# Nanobody mutations against a transcriptional regulator

Target, a transcriptional regulator (possibly a single domain): MAALNAVAKRIHNVSPDPVQLTLDDGSTAVYRMHSTEFFQQEFQAEGERVDEADAEYRLITSEDNESVLIGRSGADEDGWTMVGEVTEAVRDEG

Starting nanobody, numbered sequentially along the chain: QVQLVESGGGLVQAGGSLRLSCAASGFTRPVWRMEWYRQAPGKEREGVASIGRGGHGTRYADSVKGRFTISRDNAKNTVYLQMNSLKPEDTAVYYCNVEIIRGLTSDENYWGQGTQVTVSA

In silico complex, binder last:
């Protein structure tokens, strides 16, 4: 049985408490994922960035489940735009 | 085989209430976002309310805020629309829509057959 993605597991275990995510461009922000689920090895999540109004964020593991991808859908947008890849997830203590 | 079964429509006087239901079945992947749309005669279909899988992430059209409430029961894969303080301008065919996530930027949407809501003065 193949292991679940470690970053995805951390996000799942912290949620719905705030989680600090670091992206592949080095940027860091705090998110609250109001929905998280593993479907087999595939991680799916939706939530919002705590410092941004009217935008939804989506997390999903890549096809090979090696990466956690993050996308954004703004209030005036149809559909989702790729933001990057999540490289680190930690519980936000503050 | 995928099915969306809507119910709860009908004729009601202005100021009244109705509760719509849409039961989703036959999906092999998680039913993610569930939404209600409506289309009045001679008008384009418009979004009314939507709700995320966890029961959060609700959004409403400005014209229905404070009067309509969306909710879902994941055990039954069913979405509800509680419509209070109904007005004649709410008269429309109401459709449910179910989202299945296929990839980060790709998803499939499935539509119900619609249920008629008629609000008389």
């Amino acid at each position: 049985m193949a292991a679940l993605n470690a970053v995805a597991k951390r996000i799942h275990n912290v949620s719905p408490d705030p989680v600090q995510l670091t992206l592949d461009d080095g940027s860091t922000a705090v998110y609250r994922m109001h929905s998280t689920e593993f479907f087999q090895q595939e991680f799916q999540a939706e939530g919002e960035r705590v410092d941004e109004a009217d935008a939804e964020y989506r997390l999903i593991t890549s096809e090979d489940n090696e990466s956690v991808l993050i996308g954004r859908s703004g209030a005036d947008e149809d559909g989702w735009t790729m933001v990057g890849e999540v490289t680190e997830a930690v519980r936000d203590e503050g | 085989q995928v099915q969306l079964v809507e119910s709860g429509g009908g004729l009601v006087q202005a100021g009244g209430s109705l509760r719509l239901s849409c039961a989703a079945s036959g999906f092999t992947r998680p039913v993610w976002r569930m939404e209600w749309y409506r289309q009045a005669p001679g008008k384009e279909r418009e979004g009314v309310a939507s709700i995320g899988r966890g029961g959060h992430g609700t959004r409403y059209a400005d014209s229905v805020k404070g009067r309509f409430t969306i909710s879902r029961d994941n055990a039954k894969n069913t979405v509800y629309l509680q419509m209070n303080s109904l007005k004649p301008e709410d008269t429309a065919v109401y459709y449910c829509n179910v989202e299945i996530i296929r990839g980060l930027t790709s998803d499939e949407n499935y539509w119900g057959q619609g249920t008629q809501v008629t609000v008389s003065a």

All structures and outcomes here are computed predictions, with no input from binding measurements.

## Ile101 to Met

Predicted ranking against the target places Ile101 to Met above the starting design. In the binder's CDR3, isoleucine packs only against the target's Arg58, whereas methionine also reaches Gln44 and Ile60. The longer, flexible side chain seems to cover this surface better.

Other binder contacts shift too. Gly103 gains a backbone hydrogen bond to the target's Arg58, and Trp32 packs against that arginine. Trp32 loses its packing on the target's Ser35 and its hydrogen bond to Glu46, while Gly54 loses its backbone bond to that serine. Met101 is carried forward.

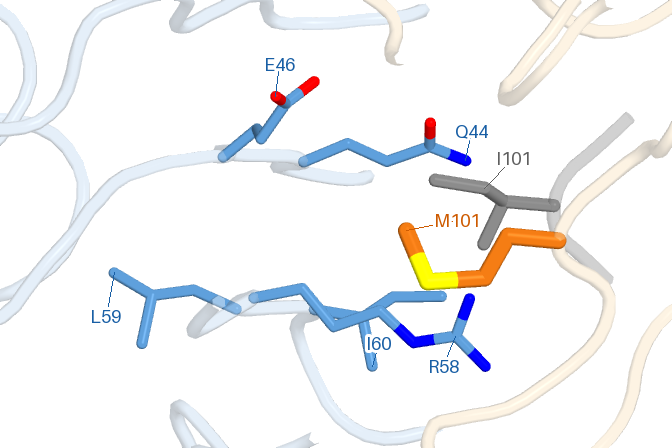
Ile101 to Met near the target's Gln44, Arg58 and Ile60, with the old side chain gray, the new one orange and target residues blue. Dashes in these pictures mark polar contacts in a single prediction; the discussion ignores those that don't recur across predictions.

## Asp107 to Tyr

Per the model, Asp107 to Tyr probably impairs recognition of the target. This CDR3 aspartate forms a salt bridge with the target's Arg58, which a neutral tyrosine cannot replace. The mutant has no reliable pose, so blaming the lost charge is an inference. Asp107 stays.

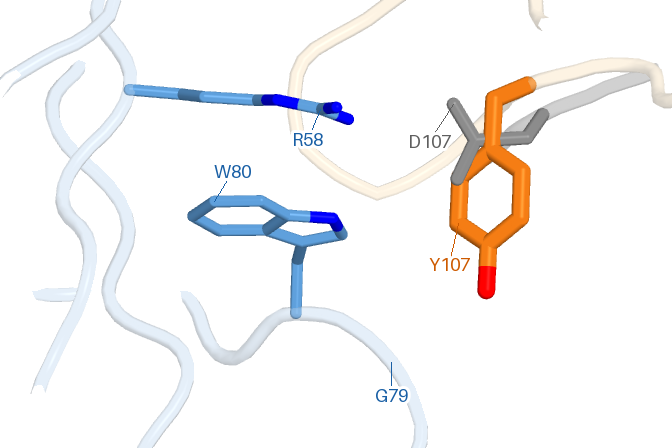
Asp107 to Tyr beside the target's Arg58, Gly79 and Trp80.

## Arg102 to Gln

Against the target, the Arg102 to Gln mutant is predicted to perform far worse than the best design so far. Arg102, in CDR3, only grazes the target's Ile60, and the mutant cannot be placed with confidence. The contacts do not explain so large a drop. Arg102 is retained.

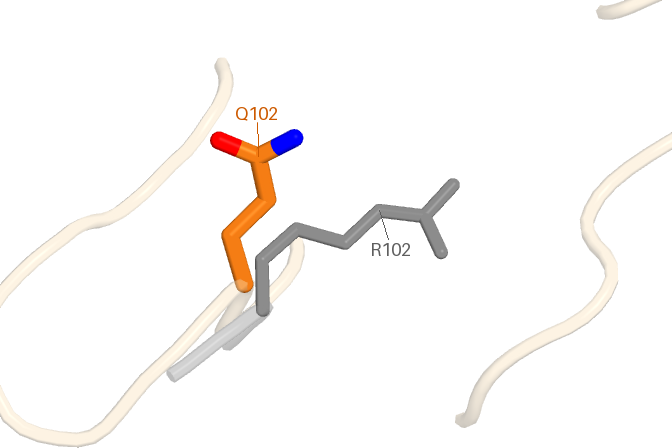
Arg102 to Gln, with no target residue close enough to draw.

## Leu104 to Asn and Thr105 to Pro

The prediction places Leu104 to Asn with Thr105 to Pro far below the best design so far, with no dependable pose. In CDR3, Leu104 lies against the target's Arg58, Ile60, Leu69, Ile70, Gly71 and Met82, and Thr105 against Trp80 and Thr81. Polar asparagine may suit this largely hydrophobic patch poorly, and proline may distort the loop. Their effects cannot be separated, and neither is kept.

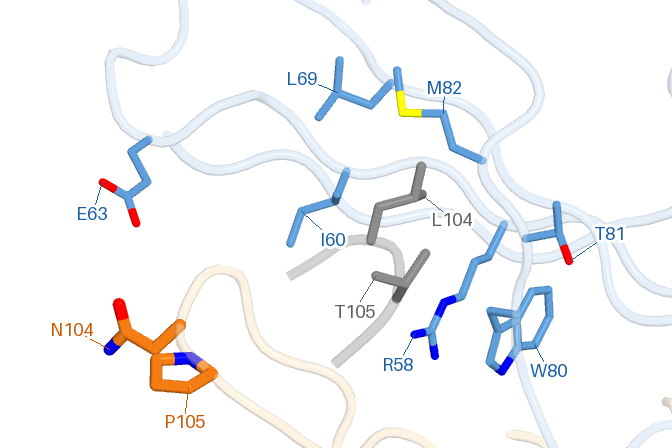
Leu104 to Asn and Thr105 to Pro, laid onto the earlier design's pose near the target's Ile60, Leu69, Trp80 and Met82.

## Arg29 to Ala and Thr105 to Glu

Per the model, Arg29 to Ala with Thr105 to Glu probably impairs recognition severely. Alanine cannot make the salt bridge from CDR1 to the target's Glu42, and glutamate brings a charge where threonine packs on the target's Trp80 and Thr81. Either could be responsible, and the mutant's pose is too uncertain to show new contacts. Both are dropped.

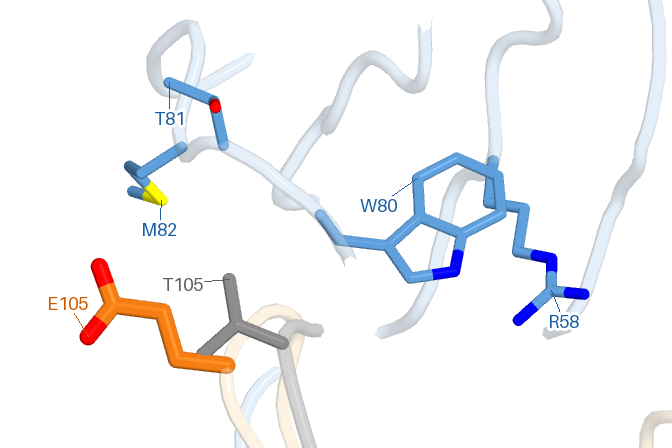
Thr105 to Glu near the target's Arg58, Trp80, Thr81 and Met82.

## Pro30 to Gln

The Pro30 to Gln mutant is expected to perform worse than the best design so far. Proline in CDR1 packs against the target's Glu37 and Phe39, but glutamine keeps only Glu37. The binder's Arg29 picks up Phe39, while Gly103 loses its backbone bond to the target's Arg58. Proline's compact ring probably fits the aromatic side chain better, and it stays.

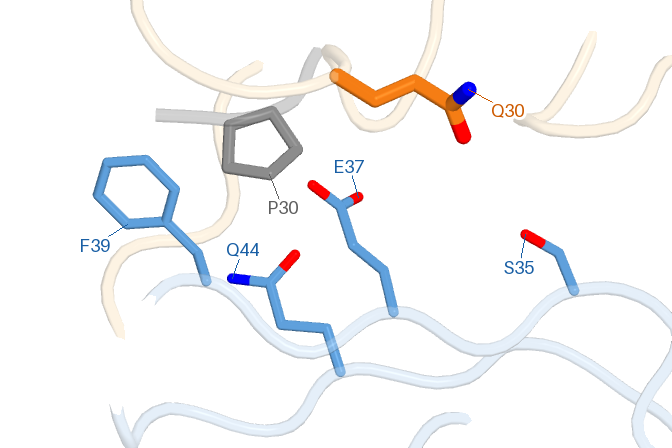
Pro30 to Gln near the target's Glu37, Phe39 and Gln44.

## Arg53 to Lys

Modelling places Arg53 to Lys above the best design so far. At this CDR2 position, both residues pack on the target's Ser35 and Glu37 and form a salt bridge with Glu37. Lysine adds a hydrogen bond to the target's Gln44, plus packing and a backbone hydrogen bond with Glu46. Its slimmer tip may let the loop settle closer while preserving the charge. Lys53 is carried forward.

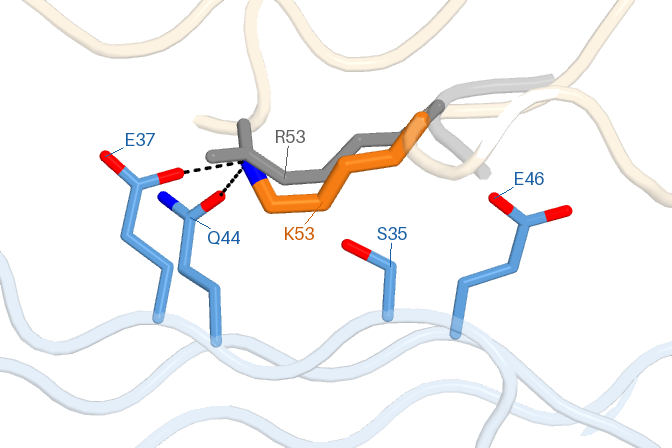
Arg53 to Lys among the target's Ser35, Glu37, Gln44 and Glu46.

## Gly52 to Ser and Gly54 to Ser

Per the model, Gly52 to Ser with Gly54 to Ser probably enhances recognition. These CDR2 glycines make only marginal contact with the target's Glu46 and Ser35, respectively. Both serines hydrogen-bond to Glu46, and Ser54 adds a backbone bond to it and packs on the target's His34. Small hydroxyl donors appear well suited to this carboxylate, though this mutant alone cannot divide the credit.

The binder's Lys53 trades its packing on the target's Ser35 and Glu37 and its bond to Gln44 for a hydrogen bond to Ser35. The binder's Trp32 gains packing on that glutamine. Both serines are kept.

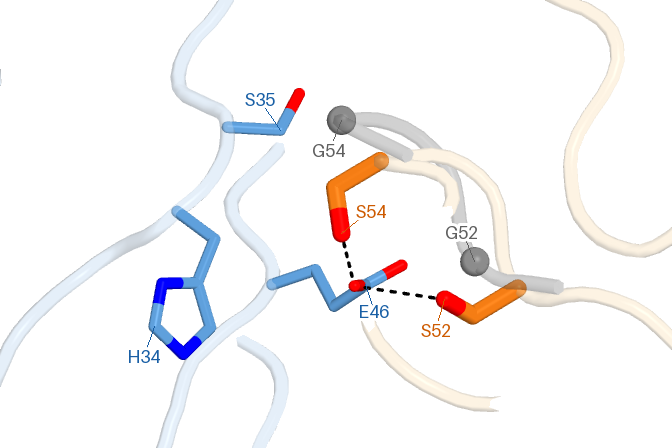
Gly52 to Ser and Gly54 to Ser beside the target's His34, Ser35 and Glu46.

## Pro30 to Met

Against the target, the Pro30 to Met mutant is predicted to fare worse than the best design so far. Methionine keeps the target's Glu37 and reaches Gln44 but, like glutamine, loses Phe39. Hydrophobicity alone seems insufficient, which points to proline's shape or rigidity. Pro30 remains.

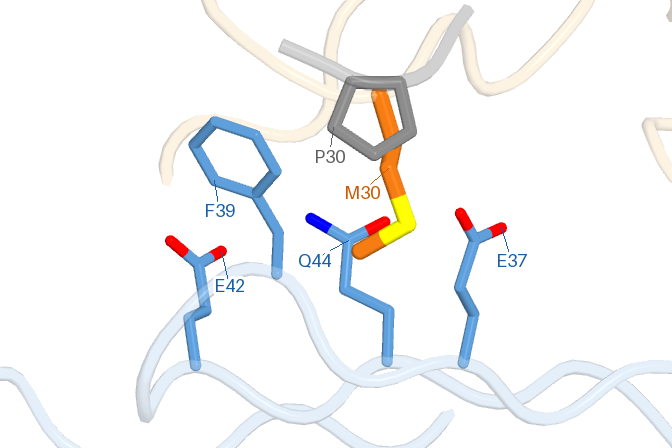
Pro30 to Met near the target's Glu37, Phe39 and Gln44.

## Arg29 to Gln

The computed ranking puts Arg29 to Gln below the best design so far. Glutamine still packs on the target's Phe39 but cannot form the salt bridge with Glu42. With the packing preserved, the missing charge is the likely cause. Arg29 is retained.

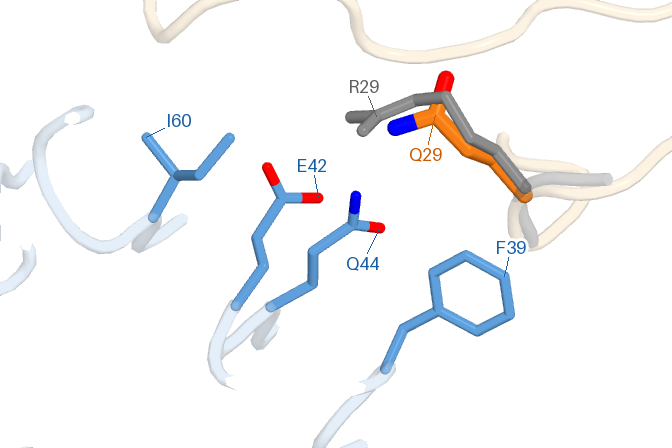
Arg29 to Gln near the target's Phe39 and Glu42.

## Lys53 to Thr

Per the model, Lys53 to Thr probably weakens recognition sharply. Lysine has a salt bridge to the target's Glu37, a hydrogen bond to Ser35 and a backbone bond to Glu46. Threonine only brushes Ser35 and Glu46, and is presumably too short and uncharged for this acidic site. Elsewhere, the binder's Arg59 gains packing on the target's Glu56, and Gly103 loses its bond to the target's Arg58. Lys53 stays.

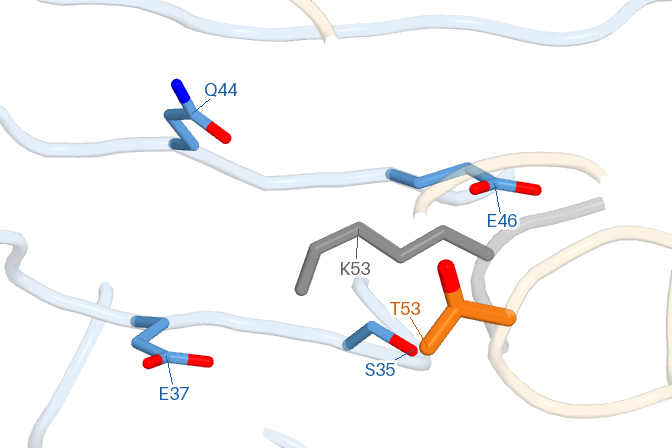
Lys53 to Thr among the target's Ser35, Glu37 and Glu46.

## Lys53 to Asn

The Lys53 to Asn mutant is predicted to perform far worse than the best design so far. Asparagine gives up the same bonds as threonine and scarcely meets the target's Ser35 and Glu46. The binder's Met101 gains a backbone bond to the target's Gln44, but Trp32 loses its packing there and Gly103 again releases the target's Arg58. Polarity apparently cannot substitute for a long, positive side chain, and lysine is kept.

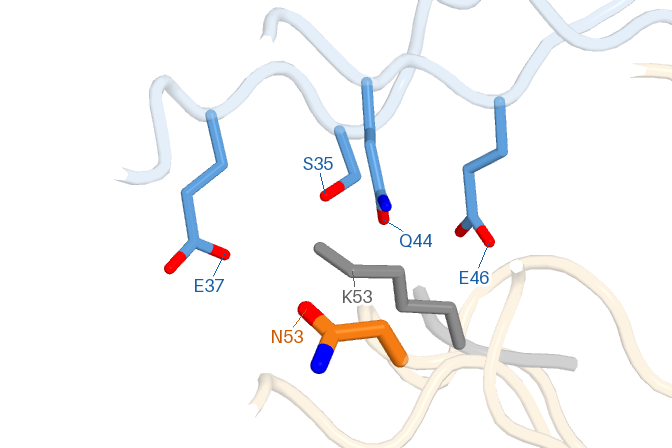
Lys53 to Asn among the target's Ser35, Glu37 and Glu46.

## Leu104 to Val

Modelling places Leu104 to Val above the best design so far. Valine keeps the backbone bond to the target's Arg58 and the packing on Ile60, Leu69 and Ile70, but no longer packs on Arg58, Gly71 or Met82. The binder's Thr105 takes over that methionine, while Trp32 and Lys53 lose their contacts with the target's Gln44 and Ser35, respectively. A smaller hydrophobic residue may seat the loop better, though the contacts do not clearly explain the gain. Val104 is carried forward.

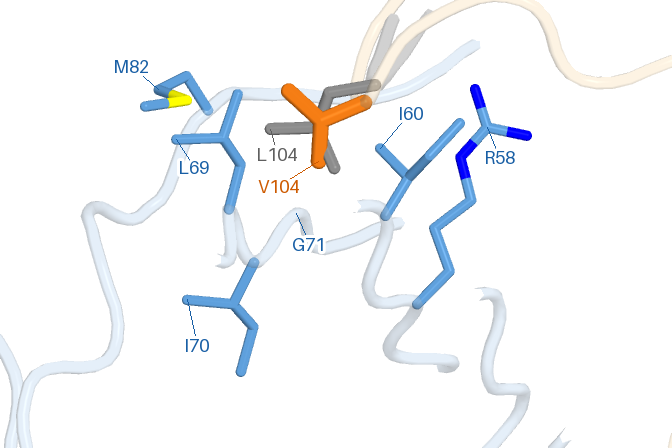
Leu104 to Val against the target's Arg58, Ile60, Leu69, Ile70 and Met82.

## Ser52 to Gly

Per the model, reverting Ser52 to Gly probably impairs recognition greatly. The hydrogen bond to the target's Glu46 disappears, leaving only slight contact. Since the binder's Ser54 is still present, this shows that Ser52 matters in its own right, plausibly through its hydroxyl. It stays.

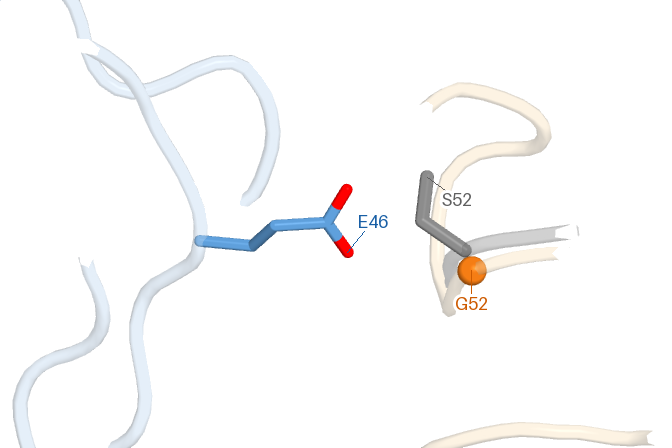
Ser52 to Gly beside the target's Glu46.

## Asp107 to Ser

Against the target, the Asp107 to Ser mutant is expected to do worse than the best design so far. The salt bridge with the target's Arg58 becomes a hydrogen bond, although the binder's Glu99 now pairs with that arginine. Lys53 regains its bond to the target's Ser35, and Val104 trades the target's Ile60 for Met82. Together with the tyrosine result, this suggests a preference for negative charge at 107. Aspartate is retained.

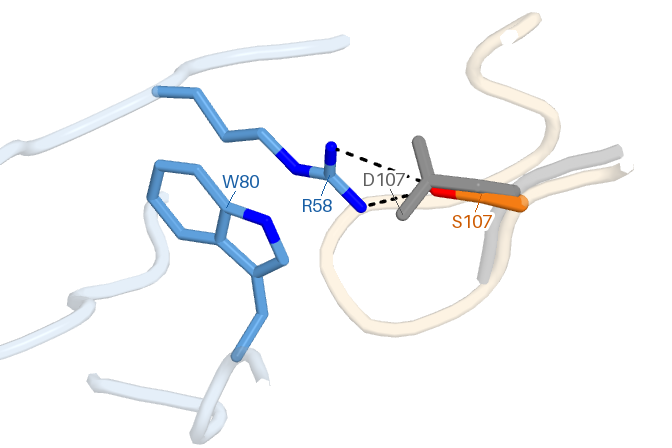
Asp107 to Ser near the target's Arg58 and Trp80.

## Ser106 to Lys

The prediction places Ser106 to Lys about level with the best design so far. Both residues make only glancing contact with the target's Arg58, so this CDR3 position probably has little direct role at the interface. Ser106 stays.

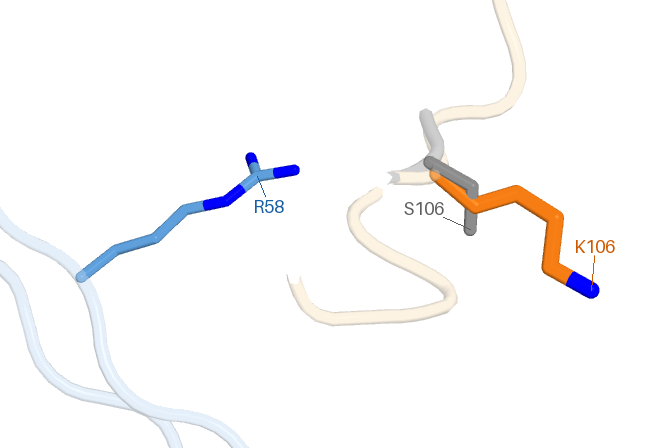
Ser106 to Lys near the target's Arg58.

## Met101 to Leu and Gly103 to Asn

Per the model, Met101 to Leu with Gly103 to Asn probably reduces recognition. In CDR3, leucine still packs on the target's Gln44, Arg58 and Ile60, and asparagine keeps the backbone bond to Arg58. The binder's Lys53 and Val104 even gain contacts with the target's Gln44 and Met82, respectively. The contacts do not account for the decline, and neither mutation can be singled out. Both are dropped.

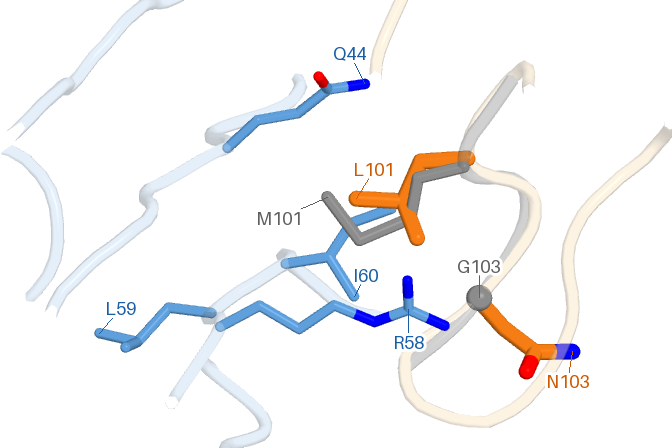
Met101 to Leu and Gly103 to Asn near the target's Gln44, Arg58 and Ile60.

## Ser54 to Arg and Ser106 to Asp

The mutant combining Ser54 to Arg and Ser106 to Asp is predicted to perform far worse than the best design so far. Arginine packs on the target's His34 and Ser35 and bonds to the His34 backbone, but forfeits serine's hydrogen bonds to Glu46. Asp106, like serine, hardly touches the target's Arg58, and the binder's Pro30 loses packing on the target's Gln44. The lost Glu46 bonds are a plausible cause, but neither mutation is tested alone. Both serines remain.

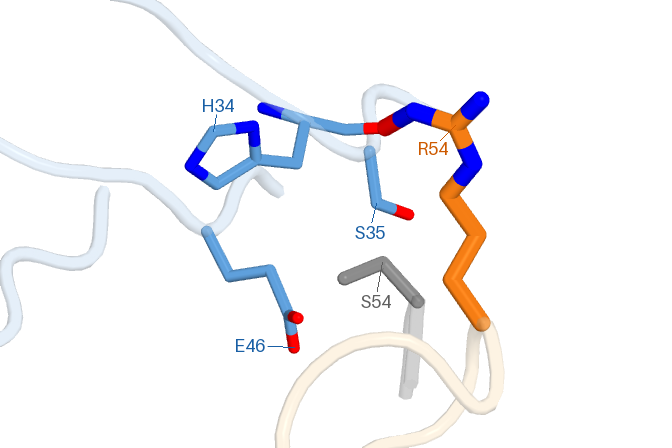
Ser54 to Arg beside the target's His34, Ser35 and Glu46.

## Pro30 to Asn

Modelling places Pro30 to Asn below the best design so far. Proline by now packs on the target's Glu37, Phe39 and Gln44. Asparagine packs on and hydrogen-bonds to Glu37 but loses the other two, while the binder's Met101 gains a backbone bond to the target's Gln44. Every replacement tried here loses Phe39, suggesting that this packing matters more than an added polar bond. Pro30 is kept.

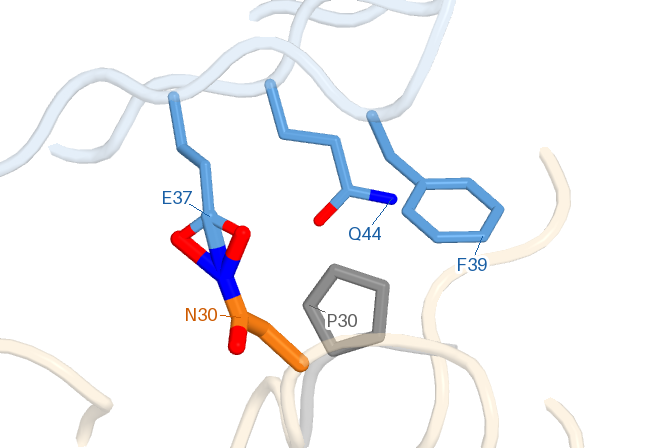
Pro30 to Asn near the target's Glu37, Phe39 and Gln44.

## The best design

The best design overall carries Gly52 to Ser, Arg53 to Lys, Gly54 to Ser, Ile101 to Met and Leu104 to Val. It is predicted to be far better than the starting nanobody, and its interface is modelled with confidence.

Final sequence: QVQLVESGGGLVQAGGSLRLSCAASGFTRPVWRMEWYRQAPGKEREGVASISKSGHGTRYADSVKGRFTISRDNAKNTVYLQMNSLKPEDTAVYYCNVEIMRGVTSDENYWGQGTQVTVSA

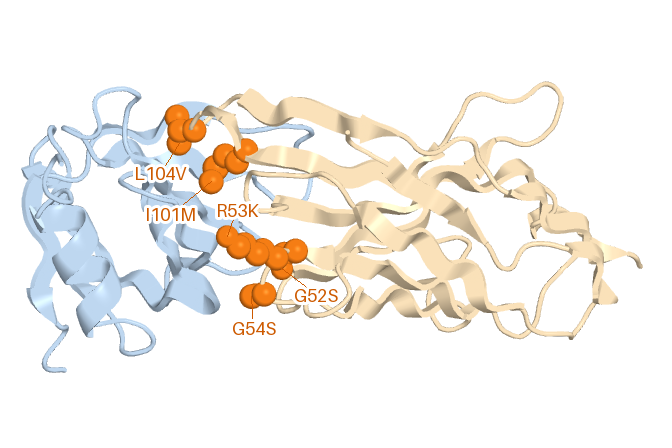
The final complex, with the target pale blue, the binder pale orange and side chains that differ from the start as orange spheres.

## What this target wants from a binder

Against the target's acidic strands, the predictions favor positive charges and small hydrogen-bond donors. The binder's Arg29 pairs with the target's Glu42, Lys53 with Glu37, and Ser52 and Ser54 with Glu46. Pro30 supplies a compact ring against the target's Phe39. The binder's Trp32 also packs on the target's Ala45, Glu46 and Arg58, His56 meets His34, and Arg33 and Arg59 pair with Glu56, though these positions are untested.

In CDR3, the predictions favor flexible Met101 across the target's Gln44, Arg58 and Ile60, and small, hydrophobic Val104 on Ile60, Leu69 and Ile70, with Thr105 alongside on Trp80, Thr81 and Met82. The target's Arg58 takes backbone bonds from binder positions 103 and 104 and a salt bridge from Asp107.

The predictions argue against neutral residues at binder positions 29, 53 and 107, glycine at 52, and replacing Pro30. Arg102 is also best retained despite its minimal contact. Asn104, Pro105, Glu105 and Arg54 warrant caution, although each appears only in a double mutant.